# Shaping an antibody against a bacterial four-helix bundle

The surface our antibody covers has three parts: an acidic patch near the target's N terminus, an exposed face of its last helix, and the loop that trails from that helix. The target is a bacterial four-helix bundle protein, and the binder is an antibody Fv. Every structure and binding outcome here is computed, with nothing measured.

The target: MQEAKFSFEDLEVWKKAVEFASNVIRLTEKIETDRKHYRLIENCESAASSIAANIAEGKGRYSKKEFVHFLYIARGSLYESITQLIIFHKNEWISMEDIQRIKIDGGVIGKMISSLINSIKEGNLIACSP

The starting antibody: VH: EVKLLESGPGLVQPSQTLSLTCTVSGFSLTSYHVSWVRQPPGKGLEWIAAIADDGSTYYNSALKSRLSINRDTSKSQVFLKMNSLQTEDTAIYFCTRSQIGEPFPYWGPGTMVTVSS VL: DIQMTQSPPSLSASLGDKVTITCQASQDISFNLAWYQQKPGKAPRQLIRYADILQLGTPSRFSGSGSGRDFSFSISNVASEDIASYYCLQDNRQLTFGAGTKLEIK

Here is the predicted structure of the unmutated complex.
Amino acid sequence: MQEAKFSFEDLEVWKKAVEFASNVIRLTEKIETDRKHYRLIENCESAASSIAANIAEGKGRYSKKEFVHFLYIARGSLYESITQLIIFHKNEWISMEDIQRIKIDGGVIGKMISSLINSIKEGNLIACSP
Amino acid sequence: EVKLLESGPGLVQPSQTLSLTCTVSGFSLTSYHVSWVRQPPGKGLEWIAAIADDGSTYYNSALKSRLSINRDTSKSQVFLKMNSLQTEDTAIYFCTRSQIGEPFPYWGPGTMVTVSS
Amino acid sequence: DIQMTQSPPSLSASLGDKVTITCQASQDISFNLAWYQQKPGKAPRQLIRYADILQLGTPSRFSGSGSGRDFSFSISNVASEDIASYYCLQDNRQLTFGAGTKLEIK
């Protein structure tokens, strides 16, 4: 069967952001706490999934300025999710190994987003949406 | 299985027009940029032209007056034309795929063009 | 146009050495720099992008660093298969390659 594909699915940063969000969800599903902290956990998952969602939304816009706007929002969502995971680690909800891996993966995504923003602002070759 | 393959005339005479074709497979020309990069014998790499996913064209400013790039998306082909050839245009010509933030991860094997009388 | 100054133009190394190649941009290009390996008779292969992000399949003995204007590329534990020319590329505006560095093994 031939796989249907949207144009934003070709962006490497989108692919990595999807995998990052998936990994965050798998990690948070294992969290056990003495009290219910469902809202904090759900906010972290929402921030993580918002990274890819904002990249895709920006790619769907026709202007360079709007794409940059959504890329900034995506980077903000990345920082929010990383901050919340650090908080979870300080409460011993996730291990040192988990937080180190997440920070490495997030750092790569952050560099990809920042370099993409700069390329668009400097007038480099840009993929334009149909 | 992304592939790019260049084809061209091999030997051409000065003042003639070079016509090169890049045939691609494994991706749509409407989703990616395709660029031409050349390398004179024993020398470095020089980007010369690109056609974006939306059909916009870009040229190396030093060569722009002699260059034309276009494509046929239904045949998965990109065409480069260079007028008024000179011996210093002798080079291997590569086509390569890119997208924003991801310069040139896929290259063709290149085609040698010799400009000689 | 952005000028890329790559040095040295050639290197000679023994197996197991660490070698370093530099590229300097004429203006700020943020992280928009990639490194390519070109073996004789072959098309270039991208090893690193965004200054320091290794492409899938690039051995961990390769590394990159830098931002803004000054960038470095290093090979630790040089092996015989590393005989090649190496190029930096900026893609910030109007794509410019460095002049290249030829690596030879003693």

Antibody residues carry HC or LC for heavy or light chain, numbered sequentially along each chain; other residues belong to the target. At the outset, the HC reaches the acidic patch at D10 and E12, the LC lies against the helix around K111 and S115, and both touch the loop near I126. Each variant is compared with the template, the best design so far.

## 1. HC I100->E with LC D91->S/Q94->R

This set of changes is predicted to be favorable for binding, and it becomes the template. In the HC's third loop, I100 packs against L116, I120 and I126; the glutamate keeps L116, touches L125 and hydrogen-bonds to S119. LC 91 gives up a backbone hydrogen bond to N124, while LC R94 just reaches A127 and C128. The antibody shifts, adding backbone hydrogen bonds to S115 and K111. A better seat on the helix may explain the gain, but no single change can claim it.

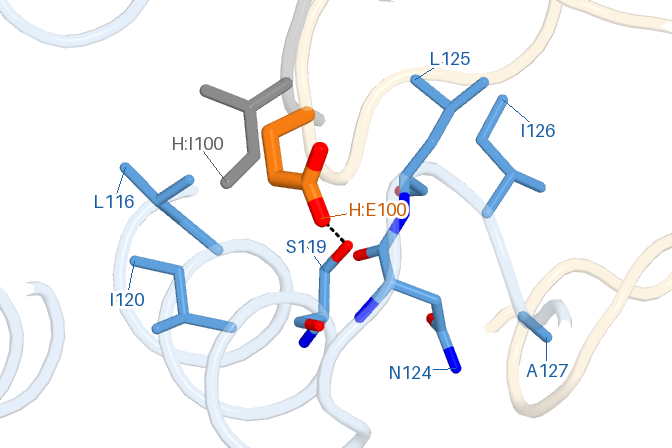
HC I100->E near L116, S119, I120 and I126, with the old side chain gray, the new one orange and target residues blue. In every panel, a dashed line is a polar contact in that particular model; a bond that most other predictions lack is treated as absent in the text.

## 2. LC L95->V

Modelled against the target, LC L95->V gives essentially no change in affinity. Leucine packs on I126; valine adds A127, C128 and a backbone hydrogen bond to A127. HC E100 meanwhile loses its hold on L116 and S119, so gains and losses may cancel. We keep leucine.

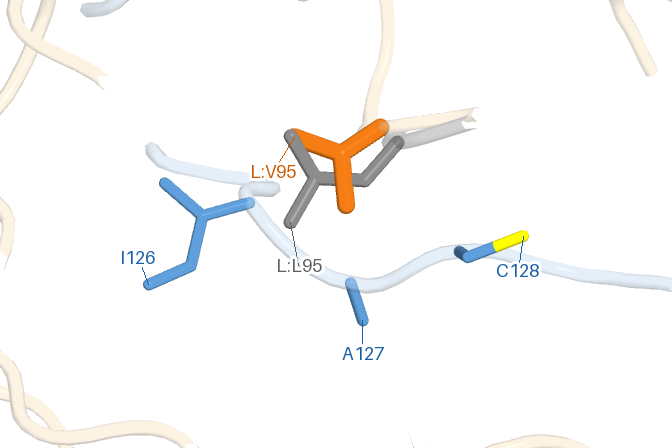
LC L95->V beside I126, A127 and C128.

## 3. HC Y58->Q with LC R93->N/L95->M

Consider these three changes, which together worsen predicted binding. HC 58 keeps L125 but loses N124, LC 93 remains marginal, and LC 95 lets go of I126. As the antibody moves, hydrogen bonds to D10 and S119 disappear, and new contacts elsewhere apparently fail to compensate. The template stands.

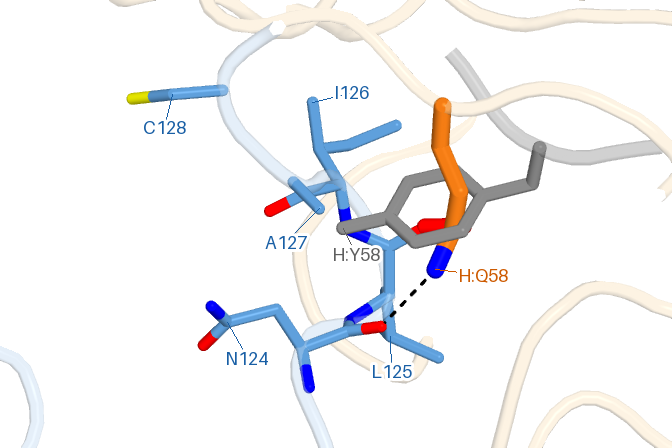
HC Y58->Q near N124, L125 and I126.

## 4. HC P105->D with LC S91->F

This pair is favorable for computed binding, and we carry both changes forward. HC 105 has no steady target contact before or after. LC 91 trades a faint touch on I126 for one on S115, and HC E102 now packs on E12. These contacts do little to explain the gain.

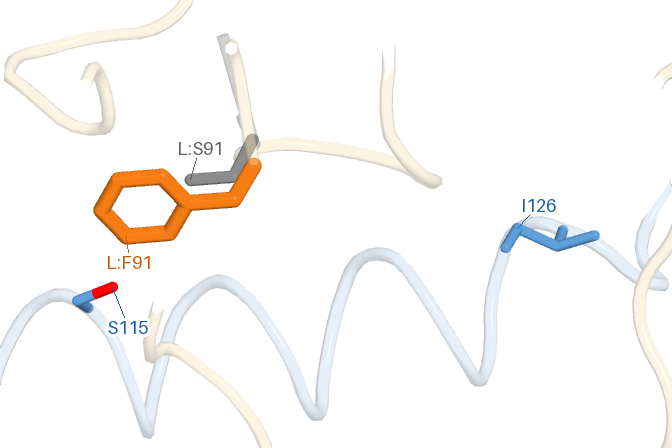
LC S91->F with S115 and I126.

## 5. HC Y32->K with LC Y50->V/R93->Y

This variant shows a large loss in predicted affinity and is dropped. HC Y32 hydrogen-bonds to E12 and the backbone of D10; lysine substitutes a salt bridge to D10. LC Y50 spreads across K111, M112 and S115, whereas valine reaches only K111. LC 93 stays peripheral. The antibody shifts, and with both the acidic patch and the helix disturbed, we cannot yet divide the blame.

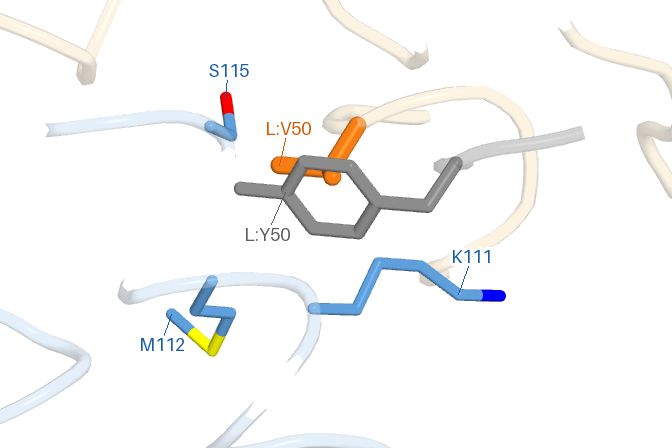
LC Y50->V against K111, M112 and S115.

## 6. HC E100->L

Take HC E100->L, which tends to leave modelled binding alone. Leucine cannot hydrogen-bond to S119, but it keeps the packing on L116 and S119 and adds I120. This partly hydrophobic site seems to accept extra packing in exchange for a polar bond. Glutamate stays.

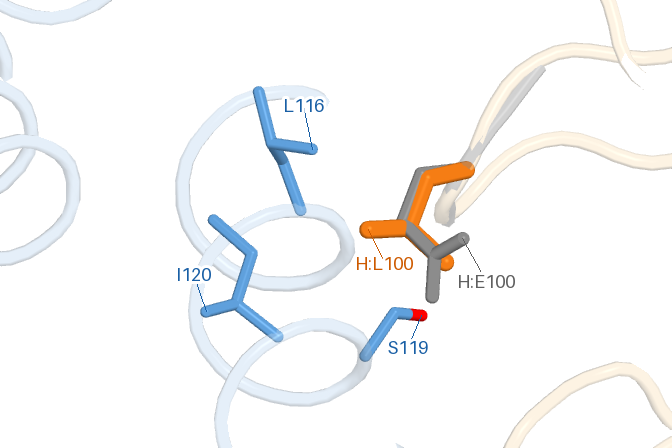
HC E100->L beside L116, S119 and I120.

## 7. HC Y32->Q/E100->G

HC Y32->Q/E100->G is predicted to be about neutral for binding. HC Q32 only grazes D10, and HC G100 gives up the side-chain contacts with the helix. The antibody resettles, with HC G100 and HC H33 hydrogen-bonding to the backbone of the target's loop. That new grip may offset the losses, and the template is unchanged.

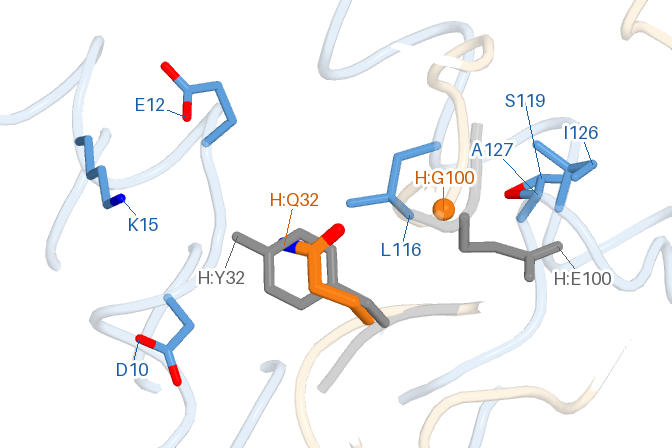
HC Y32->Q/E100->G with D10, E12, L116, S119 and I126.

## 8. HC Q99->I

For HC Q99->I, the prediction is a large loss in affinity. This glutamine, in the HC's third loop, packs on L11 and hydrogen-bonds to the backbone of D10 and E12. Isoleucine still packs, but its side chain has no polar group. The antibody shifts and HC Y32 loses its hydrogen bonds too, suggesting that the glutamine holds a wider network together. We keep it.

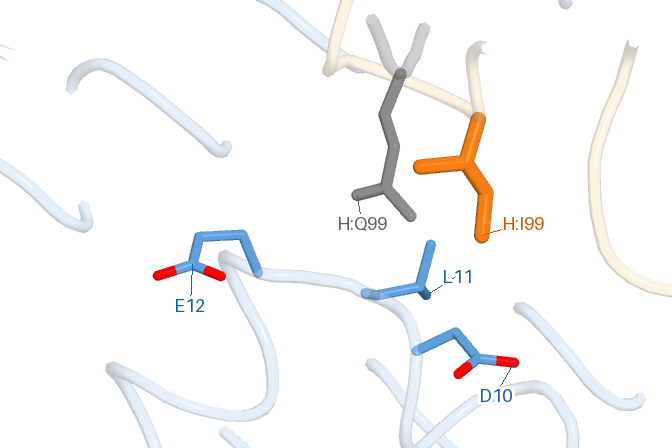
HC Q99->I at D10, L11 and E12.

## 9. HC S31->Y/R97->Y with LC F91->Q

Now consider this trio, which sharply worsens computed binding and is set aside. The small HC S31 hydrogen-bonds to D10, while tyrosine packs on S7 instead. HC 97 and LC 91 lose their faint contacts, and in the shifted complex HC Y32 releases E12. A loosened acidic patch is a plausible cause, though no change is isolated.

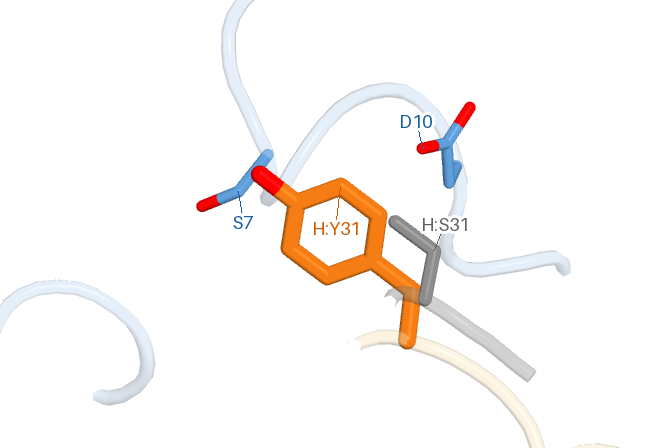
HC S31->Y near S7 and D10.

## 10. HC Q99->K

HC Q99->K is strongly unfavorable for predicted binding. A positive charge might look suited to an acidic patch, yet the lysine lies close to the target's own K59. It retains L11 but loses the hydrogen bonds to the backbone, so repulsion probably compounds a missing anchor. Glutamine remains.

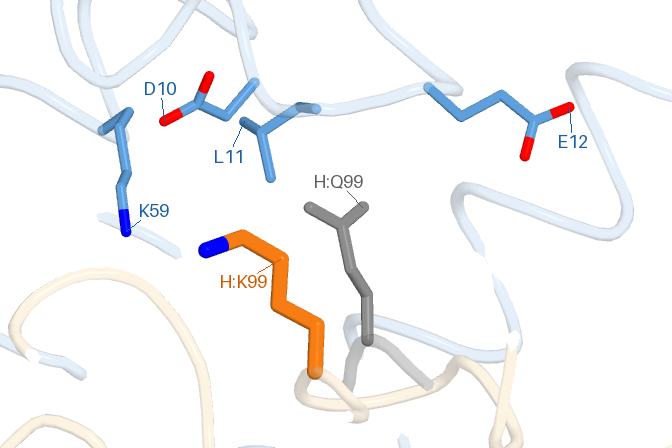
HC Q99->K with D10, L11, E12 and K59.

## 11. HC E100->I with LC F91->G/N92->S

Here the model gives a loss in affinity, and the template stays. HC I100 packs on L116 and S119 without the hydrogen bond. LC G91 gains a backbone bond to I126, but LC 92 loses its bond to N118, and the antibody shifts. Since HC 100 tolerates leucine, the LC changes are reasonable, though unproven, suspects.

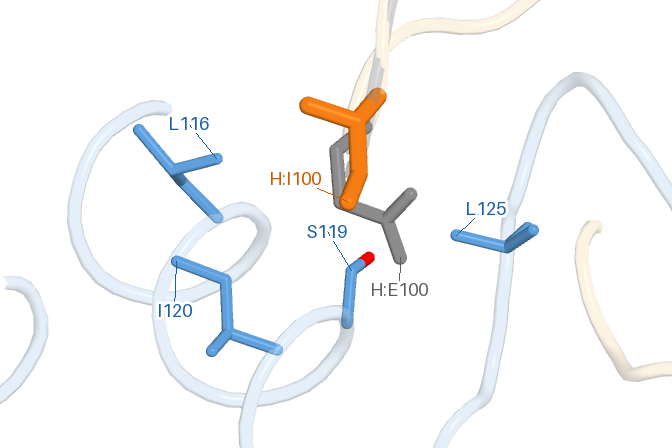
HC E100->I near L116, S119 and I120.

## 12. LC N32->L

Consider LC N32->L, which improves predicted binding and enters the template. In the LC's first loop, asparagine hydrogen-bonds to S115; leucine packs against both S115 and N118. Polar residues can offer a packing surface too, and covering them seems to be worth more here than the hydrogen bond.

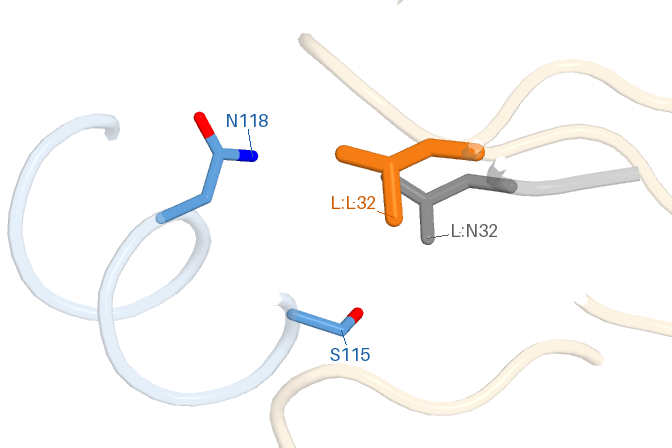
LC N32->L against S115 and N118.

## 13. LC Y50->V

On its own, LC Y50->V is highly unfavorable for modelled binding. Valine in the LC's second loop loses M112, S115 and the backbone hydrogen bond to K111, and HC E100 slips from L116 and S119. The broad ring appears to seat the antibody on the helix, so it stays. This change may account for much of the loss in variant 5.

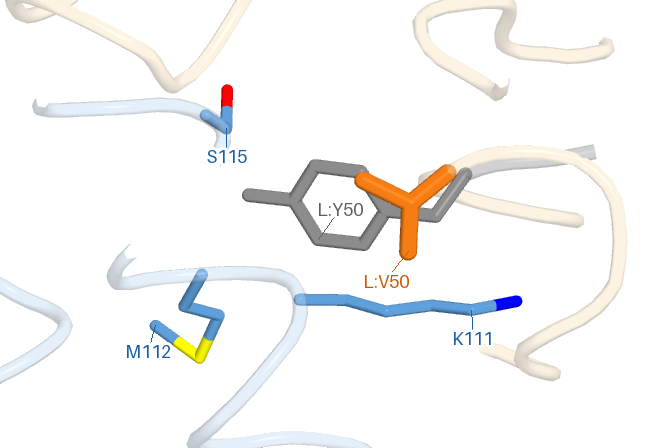
LC Y50->V facing K111, M112 and S115.

## 14. HC E100->L with LC N92->L

This pair brings a loss in expected affinity and is left behind. HC L100 again exchanges the S119 hydrogen bond for packing on I120. LC L92 packs on E122 but loses the backbone hydrogen bond to N118. Because HC E100->L alone is about neutral on an earlier template, suspicion falls on LC 92.

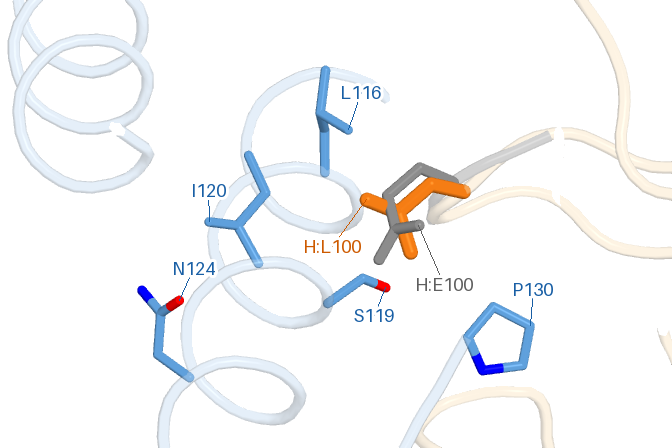
HC E100->L with L116, S119 and I120.

## 15. HC Q99->E

Take HC Q99->E, which tends to worsen predicted binding. Glutamate has glutamine's shape and still bonds to the backbone of E12, but it loses D10 and L11 and sets a negative charge beside E12. The antibody shifts, forming salt bridges elsewhere. We keep glutamine, whose uncharged amide seems the best match, since it can both donate and accept hydrogen bonds.

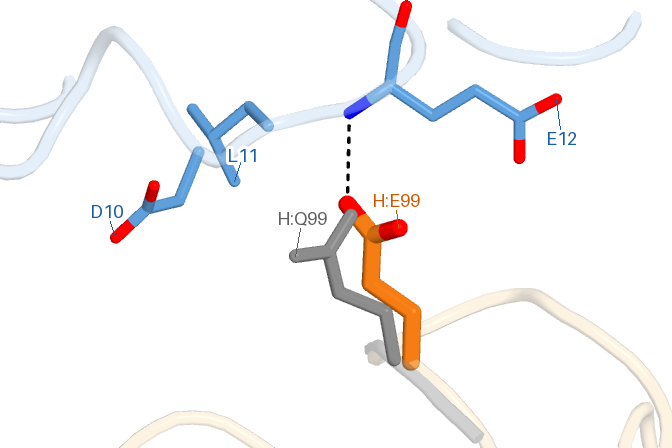
HC Q99->E beside D10, L11 and E12.

## 16. LC R94->F

LC R94->F is roughly neutral for computed binding. Arginine packs on C128, and phenylalanine extends that to A127 and S129. Extra contact with this possibly flexible tail seems to earn little, so arginine remains.

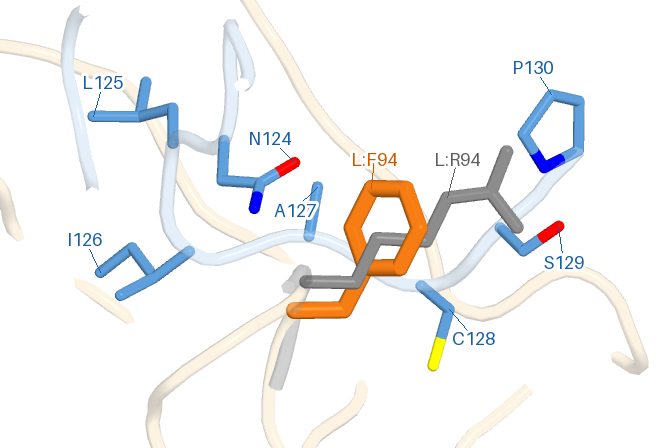
LC R94->F near A127, C128 and S129.

## 17. HC Y32->F with LC L32->Q

Modelled against the target, this variant loses affinity and is not kept. Without the hydroxyl, HC F32 packs on D10 but makes no hydrogen bond to D10 or E12. LC Q32 hydrogen-bonds to S115 and N118 while giving up packing on N118. Either change could be responsible.

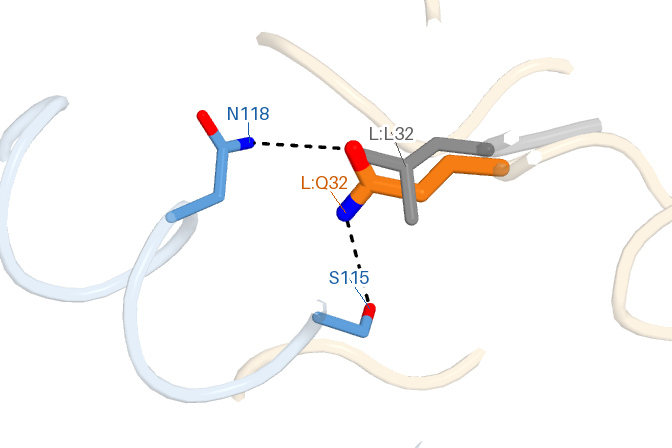
LC L32->Q with S115 and N118.

## What this target wants

The best design is variant 12, carrying HC I100->E/P105->D and LC N32->L/D91->F/Q94->R. It is predicted to bind far better than the starting antibody, with a confidently modelled interface.

Its sequence: VH: EVKLLESGPGLVQPSQTLSLTCTVSGFSLTSYHVSWVRQPPGKGLEWIAAIADDGSTYYNSALKSRLSINRDTSKSQVFLKMNSLQTEDTAIYFCTRSQEGEPFDYWGPGTMVTVSS VL: DIQMTQSPPSLSASLGDKVTITCQASQDISFLLAWYQQKPGKAPRQLIRYADILQLGTPSRFSGSGSGRDFSFSISNVASEDIASYYCLQFNRRLTFGAGTKLEIK

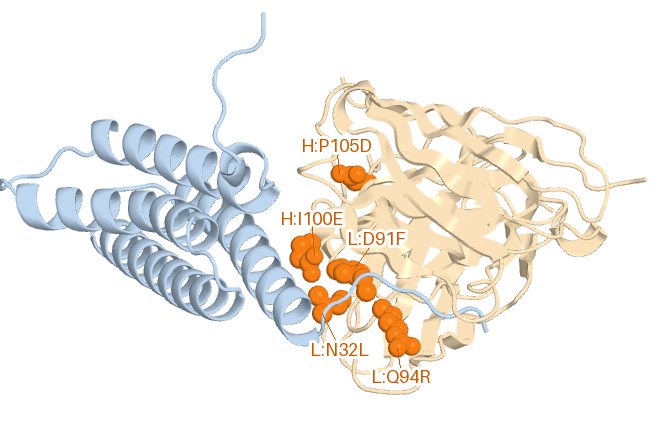
The whole final complex, with the target pale blue, the antibody pale orange and side chains that differ from the start as orange spheres.

At the acidic patch, the predictions favor glutamine at HC 99, bonding to the backbone of D10 and E12; the hydrophobic, positive and negative replacements all fare worse. HC S31 and HC Y32 support it with their hydroxyls, although they are changed only in combinations, and one variant without the tyrosine holds level.

On the helix, the predictions favor the broad ring of LC Y50 over K111, M112 and S115, and leucine at LC 32 against S115 and N118. LC N92 is probably worth keeping, while HC 100 accepts glutamate or leucine. Avoid shrinking LC 50 to valine or charging HC 99, and expect little from merely adding contacts with the target's tail.